Student: The target is a bacterial protein containing a mannose-6-phosphate isomerase type II C-terminal domain, and its sequence is: MANRVERPWGWFENLGSGDGYQVKRLCIHAGQRISLQRHRHRLEHWVVVAGDGELECDGERIAAAPGTTLLVPCGAIHRASAGPSDLLIVEVQRGDLLSEDDIERLADDYQRAPQP

The starting binder is an antibody Fv: VH: EVQLQQSGPELVQPGASVKISCKTSGYTYDHYKTHWVKQSHGKSLEWIGGIREHNGKTSYKQSFKDKATLTVDKSSSTAYMELNSLTSEDSAVYYCATQFLEYWGQGTLVTVSA VL: DILLTQSPAILSVSPGERVSFSCRASQSEEGFLHWFQQRINGSPRLLIEYATNLASGIPSRFSGSGSGTDFTLTINSVESEDIADYYCQQEDRTLTTFGSGTKLEIK

Backbone model:
């Protein structure tokens, strides 16, 4: 049963959790991207399962295609951008605080980053 | 308690190299980055670069790319900075700091004597 | 590269006075701005995160404000222990820049 959380760029859903980890599926709609962001209390393992686009982490950019993986270390500034199709990512979050409040945005297409 | 313990002061001759160590204890973030910062006497702080402990990936300020080499020994939680081809302009205190610049080492004084 | 210009280079004030430190970034906003204190012979100490948020353990007489390219650190009532150099710092992706610094002196 899907328990999706809607976001301006698409949606995510929690697939499972346990002590010190949480598994999510993200859908970034075609042409959209998540905020340029970091986390203080978790790292993330990403696996692209469908679609195309670009992943950015620690200043490096790689093409996103099915099978692409990326480790996002704690504190690393990162972003995922969908190309012409929806980009689907399964992520494993590991850390001592697994909360949507642990998001520090540098830039955001949807005005959710701290404003001047 | 988080502690960054740096190696002691160095007195070196021009043209030599020096390697400074920074051992981190008590830090609970996984895969963290260590930063290195230079401060010449009476001058501002200058970021040199950073290194990830888990994979040794580095980033450098452009002006330091040919001066500094950052390495890490993951098993001992120790980061290293080597400065090569030393001149009097390299005389400074060098700091290491944790990923969010929230914990700093005590500094290592490097003096390049003529 | 982002250049952080702090002014003035030296502030000289009496105990109890309100003092403000200025930091100007050469480029807008795709980074995080923070403030640091460095006492003589000491390591830098984080004061303010994200322009406005006090770091853990920092006295409430310190505050930060500003956005875009113009940022201010304020000490509401200066104490003798506040004698130090003050730096703004900006981080962006993998790069970090410190400002030129402002020295606080107590008359």
């Amino acid at each position: 049963m899907a328990n999706r959380v809607e976001r301006p760029w698409g949606w995510f859903e929690n697939l499972g959790s346990g002590d010190g980890y949480q598994v999510k599926r993200l859908c970034i709609h075609a042409g959209q991207r998540i905020s340029l962001q970091r986390h203080r209390h978790r790292l993330e393992h990403w696996v692209v399962v469908a679609g195309d686009g670009e992943l950015e982490c620690d200043g490096e950019r790689i093409a996103a295609a099915p099978g692409t993986t990326l480790l996002v270390p704690c504190g690393a500034i990162h972003r995922a951008s969908a190309g012409p199709s929806d980009l689907l990512i399964v992520e494993v979050q590991r850390g001592d605080l697994l909360s949507e409040d642990d998001i520090e945005r540098l830039a955001d297409d949807y005005q959710r980053a701290p404003q001047p | 308690e988080v502690q960054l313990q740096q190696s002691g002061p160095e007195l070196v001759q021009p043209g030599a190299s020096v390697k400074i160590s920074c051992k981190t204890s008590g830090y609970t973030y996984d895969h963290y980055k260590t930063h290195w910062v230079k401060q010449s006497h009476g001058k501002s702080l200058e970021w040199i670069g950073g290194i990830r402990e888990h994979n040794g990936k580095t980033s450098y300020k452009q002006s330091f790319k040919d001066k500094a080499t950052l390495t890490v020994d993951k098993s001992s939680s120790t980061a290293y900075m080597e400065l090569n081809s030393l001149t009097s302009e390299d005389s400074a205190v060098y700091y290491c700091a944790t990923q969010f610049l929230e914990y700093w080492g005590q500094g290592t004084l490097v003096t390049v004597s003529a | 590269d982002i250049l952080l210009t702090q002014s003035p280079a030296i502030l000289s004030v009496s105990p109890g006075e309100r003092v403000s430190f200025s930091c100007r970034a050469s480029q807008s906003e795709e980074g995080f701005l923070h403030w640091f204190q460095q006492r003589i012979n000491g390591s830098p100490r984080l004061l303010i995160e994200y322009a406005t948020n006090l770091a853990s353990g920092i006295p409430s007489r310190f505050s930060g404000s500003g956005s875009g390219t113009d940022f201010t650190l304020t000490i509401n009532s200066v104490e003798s222990e506040d004698i130090a150099d003050y730096y703004c710092q900006q981080e962006d992706r993998t790069l970090t820049t410190f400002g030129s610094g402002t020295k606080l002196e107590i008359k």

What is the site like?

Tutor: It spans strands and loops, mixing charged residues such as R38, R40, E56, D58, R94 and E104 with nonpolar ones such as L43, L71, P73 and L106. All structures and binding effects here are computed, with nothing measured. Numbering runs sequentially along each chain, without an antibody scheme. Binder residues carry VH or VL, and the others are the target's.

Student: What does VH K33H do?

Tutor: It ranks lower than the start. The lysine in CDR-H1 only grazes the target's D58, and with histidine the model finds no reliable binding arrangement. A long, positive side chain may matter near that acid, but so faint a contact hardly explains the result.

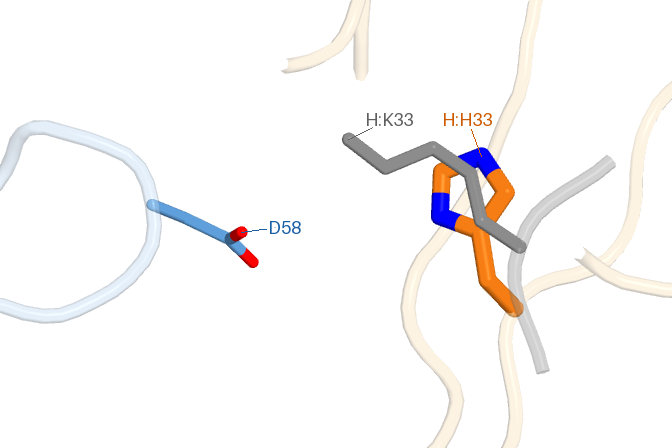
VH K33H beside target D58, with the old side chain gray, the new one orange and target residues blue. Dashes in these pictures mark polar contacts in a single prediction; the description keeps to bonds found in a majority of the models.

Student: What about VH D30E/H54Y?

Tutor: Predicted binding is improved, making this the best design so far. In CDR-H1, the longer acid keeps the salt bridge to R94 and the contact with L43. In CDR-H2, histidine rests against P73, while tyrosine covers L71 too. Some neighboring contacts go, including a hydrogen bond from VH R52 to the C74 backbone. Broader nonpolar coverage could explain the gain, though neither replacement is tested alone.

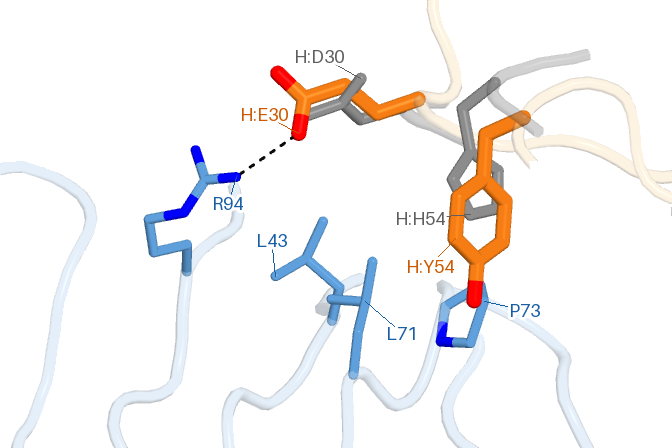
VH D30E/H54Y with target L43, L71, P73 and R94.

Student: Building on that, how does VL F32V fare?

Tutor: It is computed to be unfavorable. The phenylalanine in CDR-L1 lies against R38, E104, R105 and L106, whereas valine reaches only L106. Long charged side chains have nonpolar stems that a flat ring can cover, and valine is probably too small for that job.

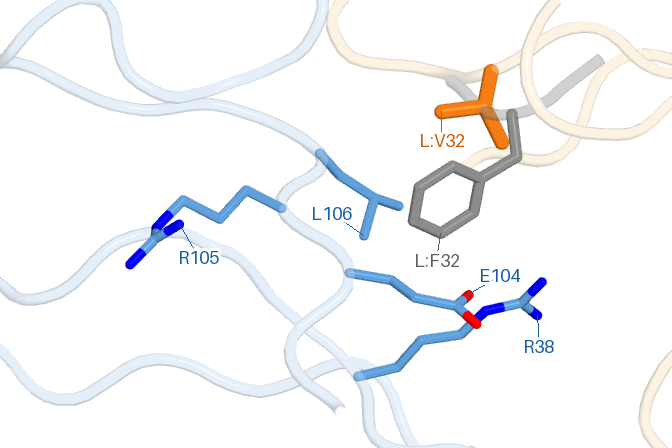
VL F32V with target R38, E104, R105 and L106.

Student: And VL E49Q/E91D?

Tutor: This variant is far less likely to bind, by the model. VL E49, in the framework, forms a salt bridge with R40, and VL E91, in CDR-L3, forms one with R38. One replacement removes a charge and the other shortens its reach. No dependable complex emerges, so weakened pairing with those arginines is only an inference.

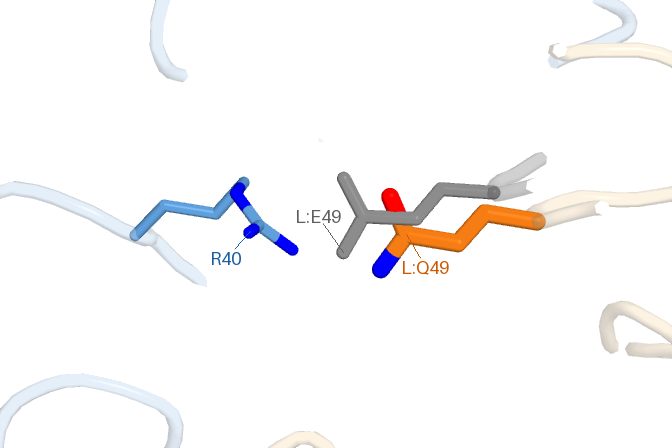
VL E49Q, from this variant, with target R40.

Student: What happens with VL E91Q/R93P?

Tutor: Predicted binding is reduced. Glutamine still hydrogen-bonds to R38 but lacks the charge for a salt bridge. Also in CDR-L3, proline touches I77 and gives up the arginine's contact with L36 and salt bridge to E56. The arginine sits close to the like charges of R61 and R79, but relieving that apparently fails to offset the losses.

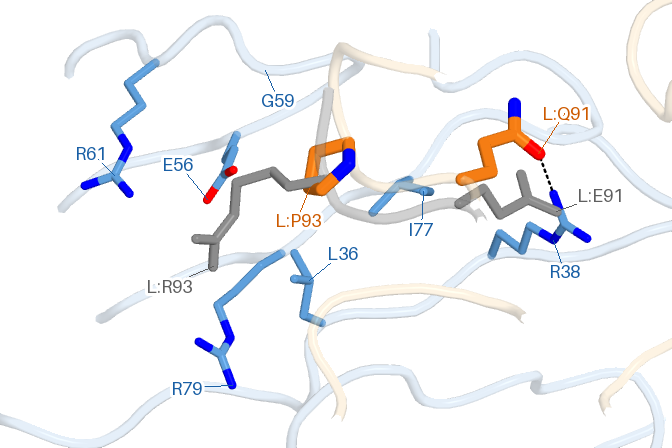
VL E91Q/R93P with target L36, R38, E56, G59, R61, I77 and R79.

Student: How about VH F100D with VL E30I/F32Q?

Tutor: The combination ranks much lower, and the model cannot place it with confidence. VH F100 in CDR-H3 lies against R38, R40 and G75, VL E30 in CDR-L1 meets A107, and VL F32 covers R38 and E104 through L106. Losing both aromatic rings around R38 is a plausible cause, though the individual effects cannot be separated.

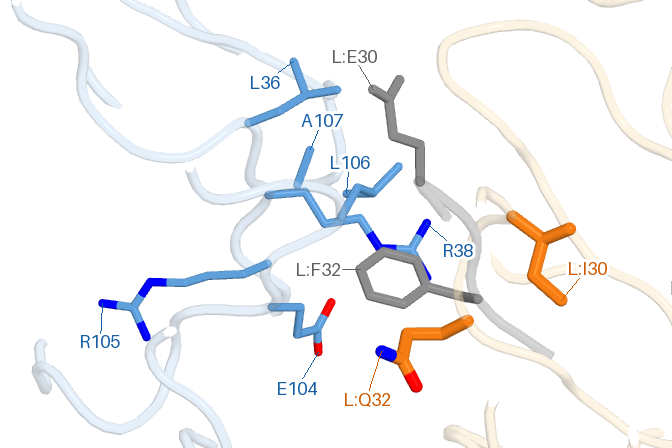
VL E30I/F32Q, laid onto the earlier design's pose, with target L36, R38, E104, R105, L106 and A107.

Student: What does the model make of VH Y54K?

Tutor: It predicts a deleterious effect. Tyrosine covers L71 and P73, but lysine finds no lasting partner. VH R52 and VH K57 gain contacts nearby, without making up the difference. This nonpolar patch seems to suit a ring better than a flexible, charged chain.

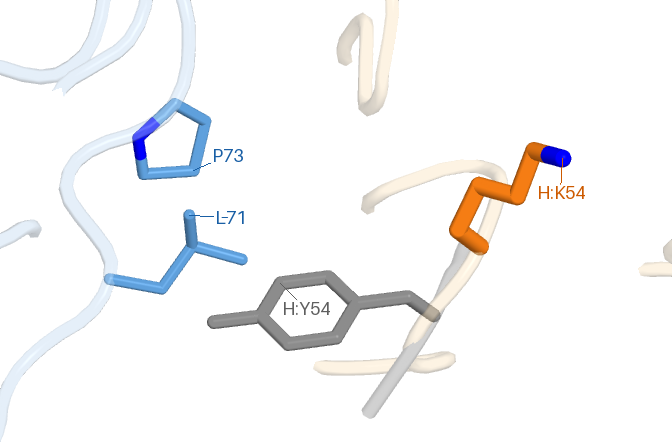
VH Y54K with target L71 and P73.

Student: And VH Q99E?

Tutor: That ranks higher and is carried forward. In the preceding best design, this CDR-H3 glutamine only brushes C74 and G75, while glutamate settles against G75. Meanwhile VH Y54 loses P73, and VL Y50 loses hydrogen bonds to R40 and E104. Negative charge may suit this arginine-rich neighborhood, but no new salt bridge appears, so the contacts leave the gain largely unexplained.

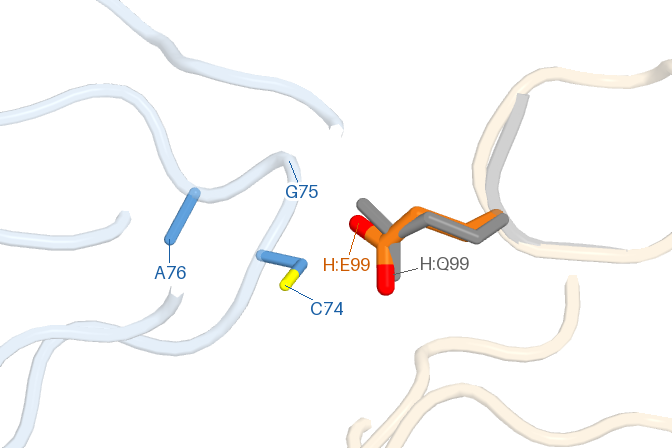
VH Q99E with target C74, G75 and A76.

Student: What comes of VH Y29D with VL F32Q/E49I?

Tutor: It is computed to be strongly unfavorable. VH Y29 in CDR-H1 hydrogen-bonds to the R40 backbone and leans on R40 and C74, whereas aspartate just skims C74. VL Q32 keeps E104 and bonds to the R105 backbone but loses R38 and L106. VL I49 cannot form the salt bridge to R40, and the one between VH E30 and R94 also disappears. The weakened hold on several arginines probably adds up.

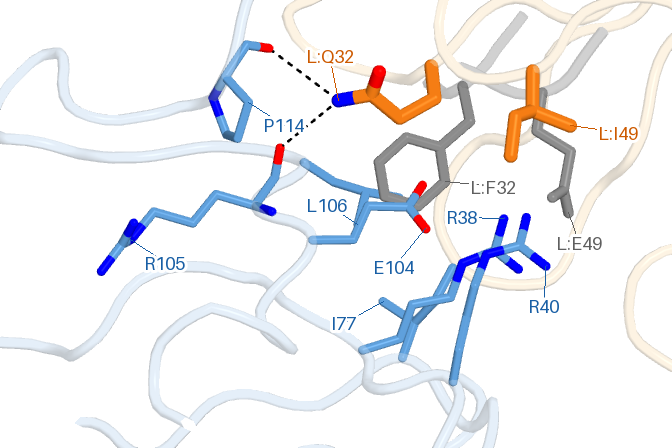
VL F32Q/E49I with target R38, R40, I77, E104, R105, L106 and P114.

Student: What is the effect of VL Y50F?

Tutor: The design becomes less likely to bind, by the model. This CDR-L2 ring stays against E104 but trades R38 for R40. Tyrosine's hydroxyl may help position it, since that residue hydrogen-bonds to the target in other predictions. It shows no such bond in this comparison, however, so the reason is uncertain.

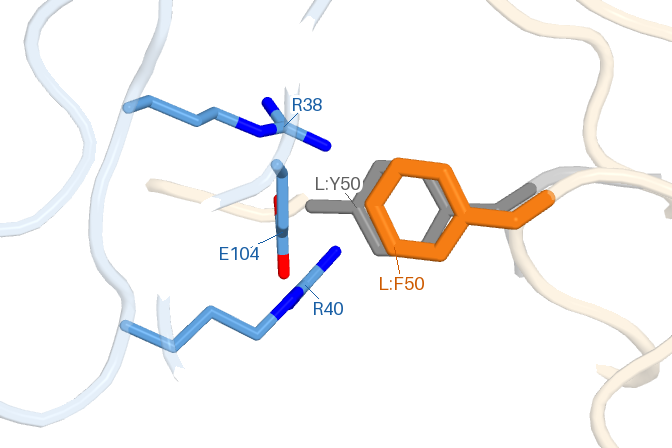
VL Y50F with target R38, R40 and E104.

Student: How does VH K33R/Y54W with VL F32W do?

Tutor: It ranks lower. VH R33 turns a marginal contact with D58 into a salt bridge, and VH W54 adds P73 to L71. VL W32 meets L36, I77 and L106, bonding to the L106 backbone, but abandons R38, E104 and R105. VH Y29 also loses its bond to R40. The new contacts may be worth less than those displaced, though no single replacement can be blamed.

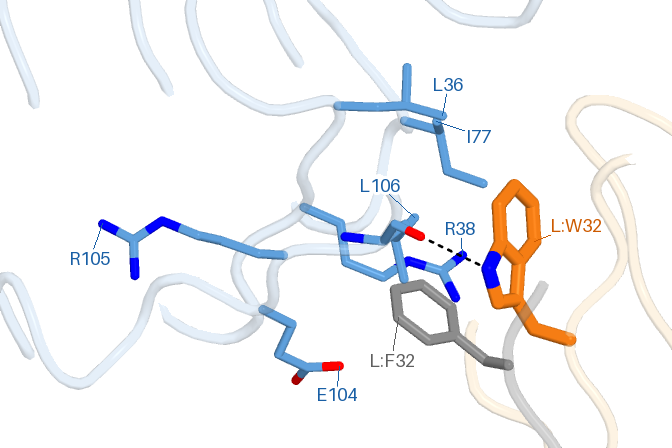
VL F32W, from this variant, with target L36, R38, I77, E104, R105 and L106.

Student: And VH L101F with VL S28P/D92Q?

Tutor: Together they are predicted to be beneficial, and this becomes the best design so far. VH position 101 in CDR-H3 has no persistent target contact before or after. VL P28 in CDR-L1 comes into faint contact with P116, and VL Q92 in CDR-L3 grazes I77 and L106 as aspartate does. These contacts do not account for the gain. Steadier binder loops are one possibility.

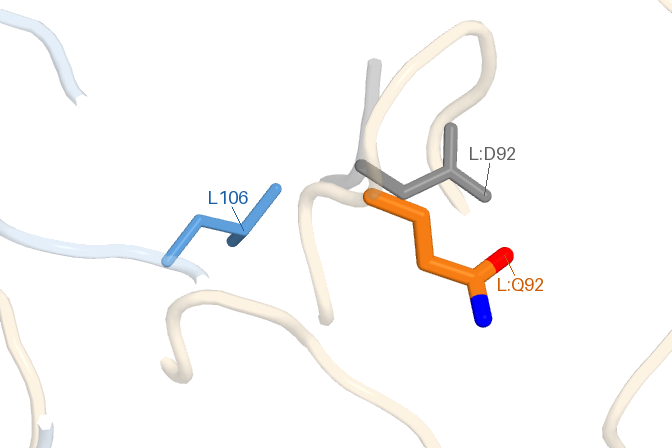
VL D92Q, from this variant, with target L106.

Student: What about VL F32I?

Tutor: Predicted binding is reduced. Isoleucine keeps R38 and L106 but misses E104 and R105. VL Y50 also slips off R38, while gaining a bond to the R105 backbone. As with valine, being nonpolar seems insufficient without the breadth of the phenylalanine ring.

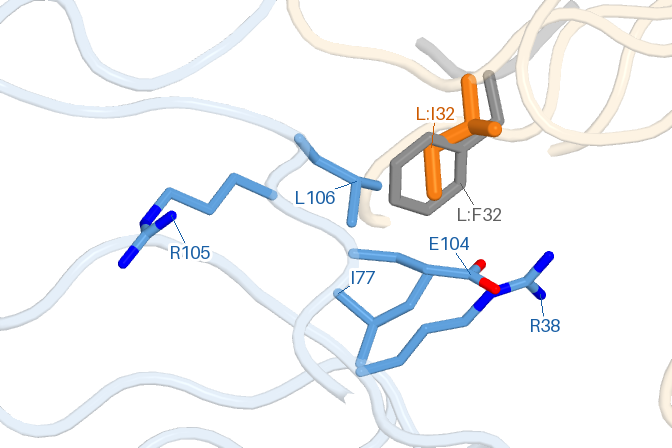
VL F32I with target R38, I77, E104, R105 and L106.

Student: Where does VH Y29S with VL F32Y/Q92D land?

Tutor: Far below the best design so far. VH S29 loses the tyrosine's hold on R40 and scarcely reaches C74. VL Y32 keeps E104 and R105 and adds P114, but leaves R38 and L106. VL D92 loses the glutamine's slight contacts. Shrinking one ring and shifting another could both contribute.

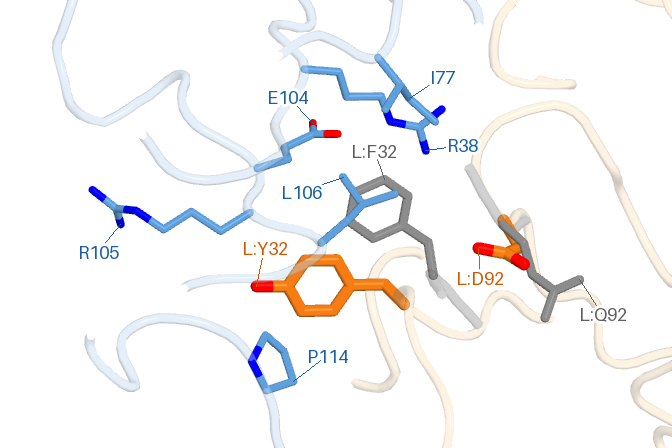
VL F32Y/Q92D with target R38, I77, E104, R105, L106 and P114.

Student: What does VL L54S/Q92D/T96I give?

Tutor: It is computed to be unfavorable. VL positions 54 in CDR-L2 and 96 in CDR-L3 stay out of steady contact, and VL D92 keeps only a light touch on L106. Neighboring VL R93 no longer nestles against L36 and E56, although new contacts form with I77 and P116. An indirect shift in CDR-L3 may be responsible.

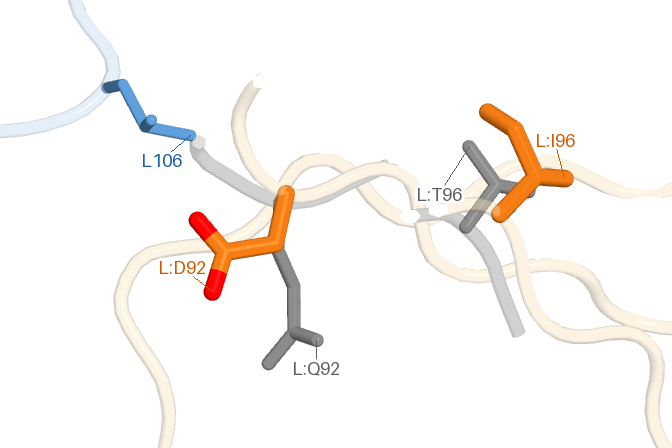
VL Q92D/T96I with target L106.

Student: And VL F32V/Y50L/E91Y?

Tutor: It is predicted to be strongly deleterious. VL V32 retains just a trace of contact with R38. VL L50 keeps E104 but loses the tyrosine's hydrogen bond and close fit to R38. VL Y91 rests against R38 and I77 in place of the salt bridge. Every replacement alters how R38 is held, which suggests that it is a central anchor.

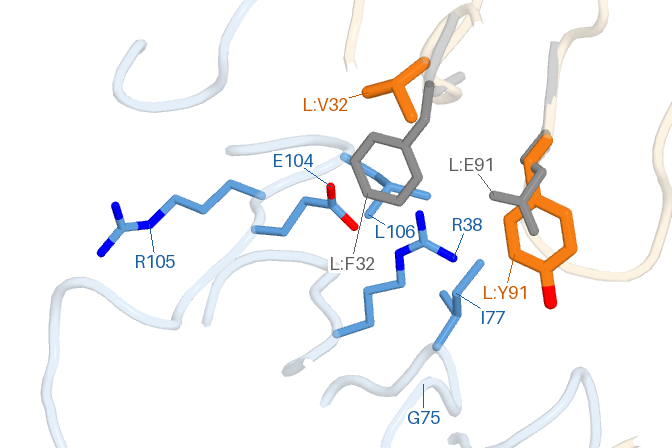
VL F32V/E91Y with target R38, G75, I77, E104, R105 and L106.

Student: How does VH Y29H compare?

Tutor: Predicted binding is essentially unchanged, so the tyrosine stays. Histidine preserves the hydrogen bond to the R40 backbone and the contacts with R40 and C74. Either polar ring seems able to fill this role, which aspartate and serine do not reproduce in their variants.

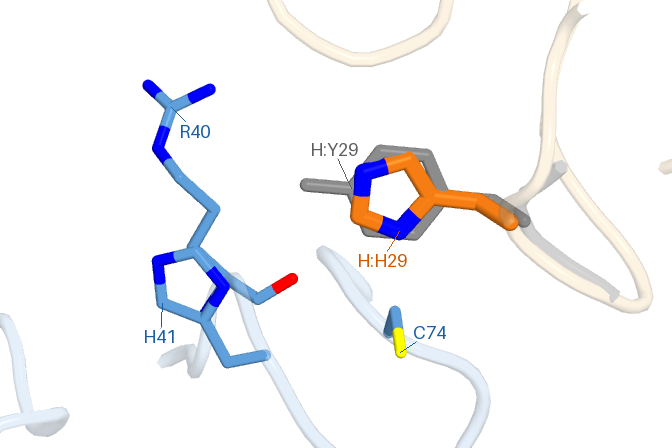
VH Y29H with target R40, H41 and C74.

Student: Which design is best overall?

Tutor: The one carrying VH D30E/H54Y/Q99E/L101F and VL S28P/D92Q. It ranks far higher than the start, with a confidently predicted interface. Its sequence is: VH: EVQLQQSGPELVQPGASVKISCKTSGYTYEHYKTHWVKQSHGKSLEWIGGIREYNGKTSYKQSFKDKATLTVDKSSSTAYMELNSLTSEDSAVYYCATEFFEYWGQGTLVTVSA VL: DILLTQSPAILSVSPGERVSFSCRASQPEEGFLHWFQQRINGSPRLLIEYATNLASGIPSRFSGSGSGTDFTLTINSVESEDIADYYCQQEQRTLTTFGSGTKLEIK

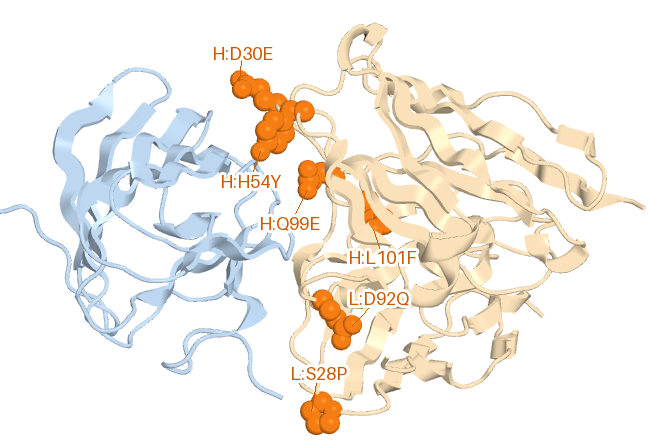
The whole final complex, with the target pale blue, the binder pale orange and side chains that differ from the start as orange spheres.

Student: So what does this target want from a binder?

Tutor: The predictions favor surrounding R38 and R40 with acids and rings. Glutamates at VL 91 and VL 49 supply the salt bridges, while VH F100, VL Y50 and VL F32 cover R38, with VL F32 extending across E104 to L106. VH 29 takes tyrosine or histidine to hold the R40 backbone.

Around that core, they favor tyrosine at VH 54 against L71, glutamate at VH 99 by G75, and complementary charges: VH E30 with R94, VH K33 and VH R52 with D58, VH K57 with E60, and VL R93 with E56. VH F101, VL P28 and VL Q92 are supported only as a group.

They disfavor smaller aliphatic residues at VL 32, removing the hydroxyl at VL 50, lysine at VH 54 and histidine at VH 33. Combinations that neutralize or shorten the acids facing R38 and R40, or strip away the surrounding rings, are also predicted to bind less well, even when new contacts appear elsewhere.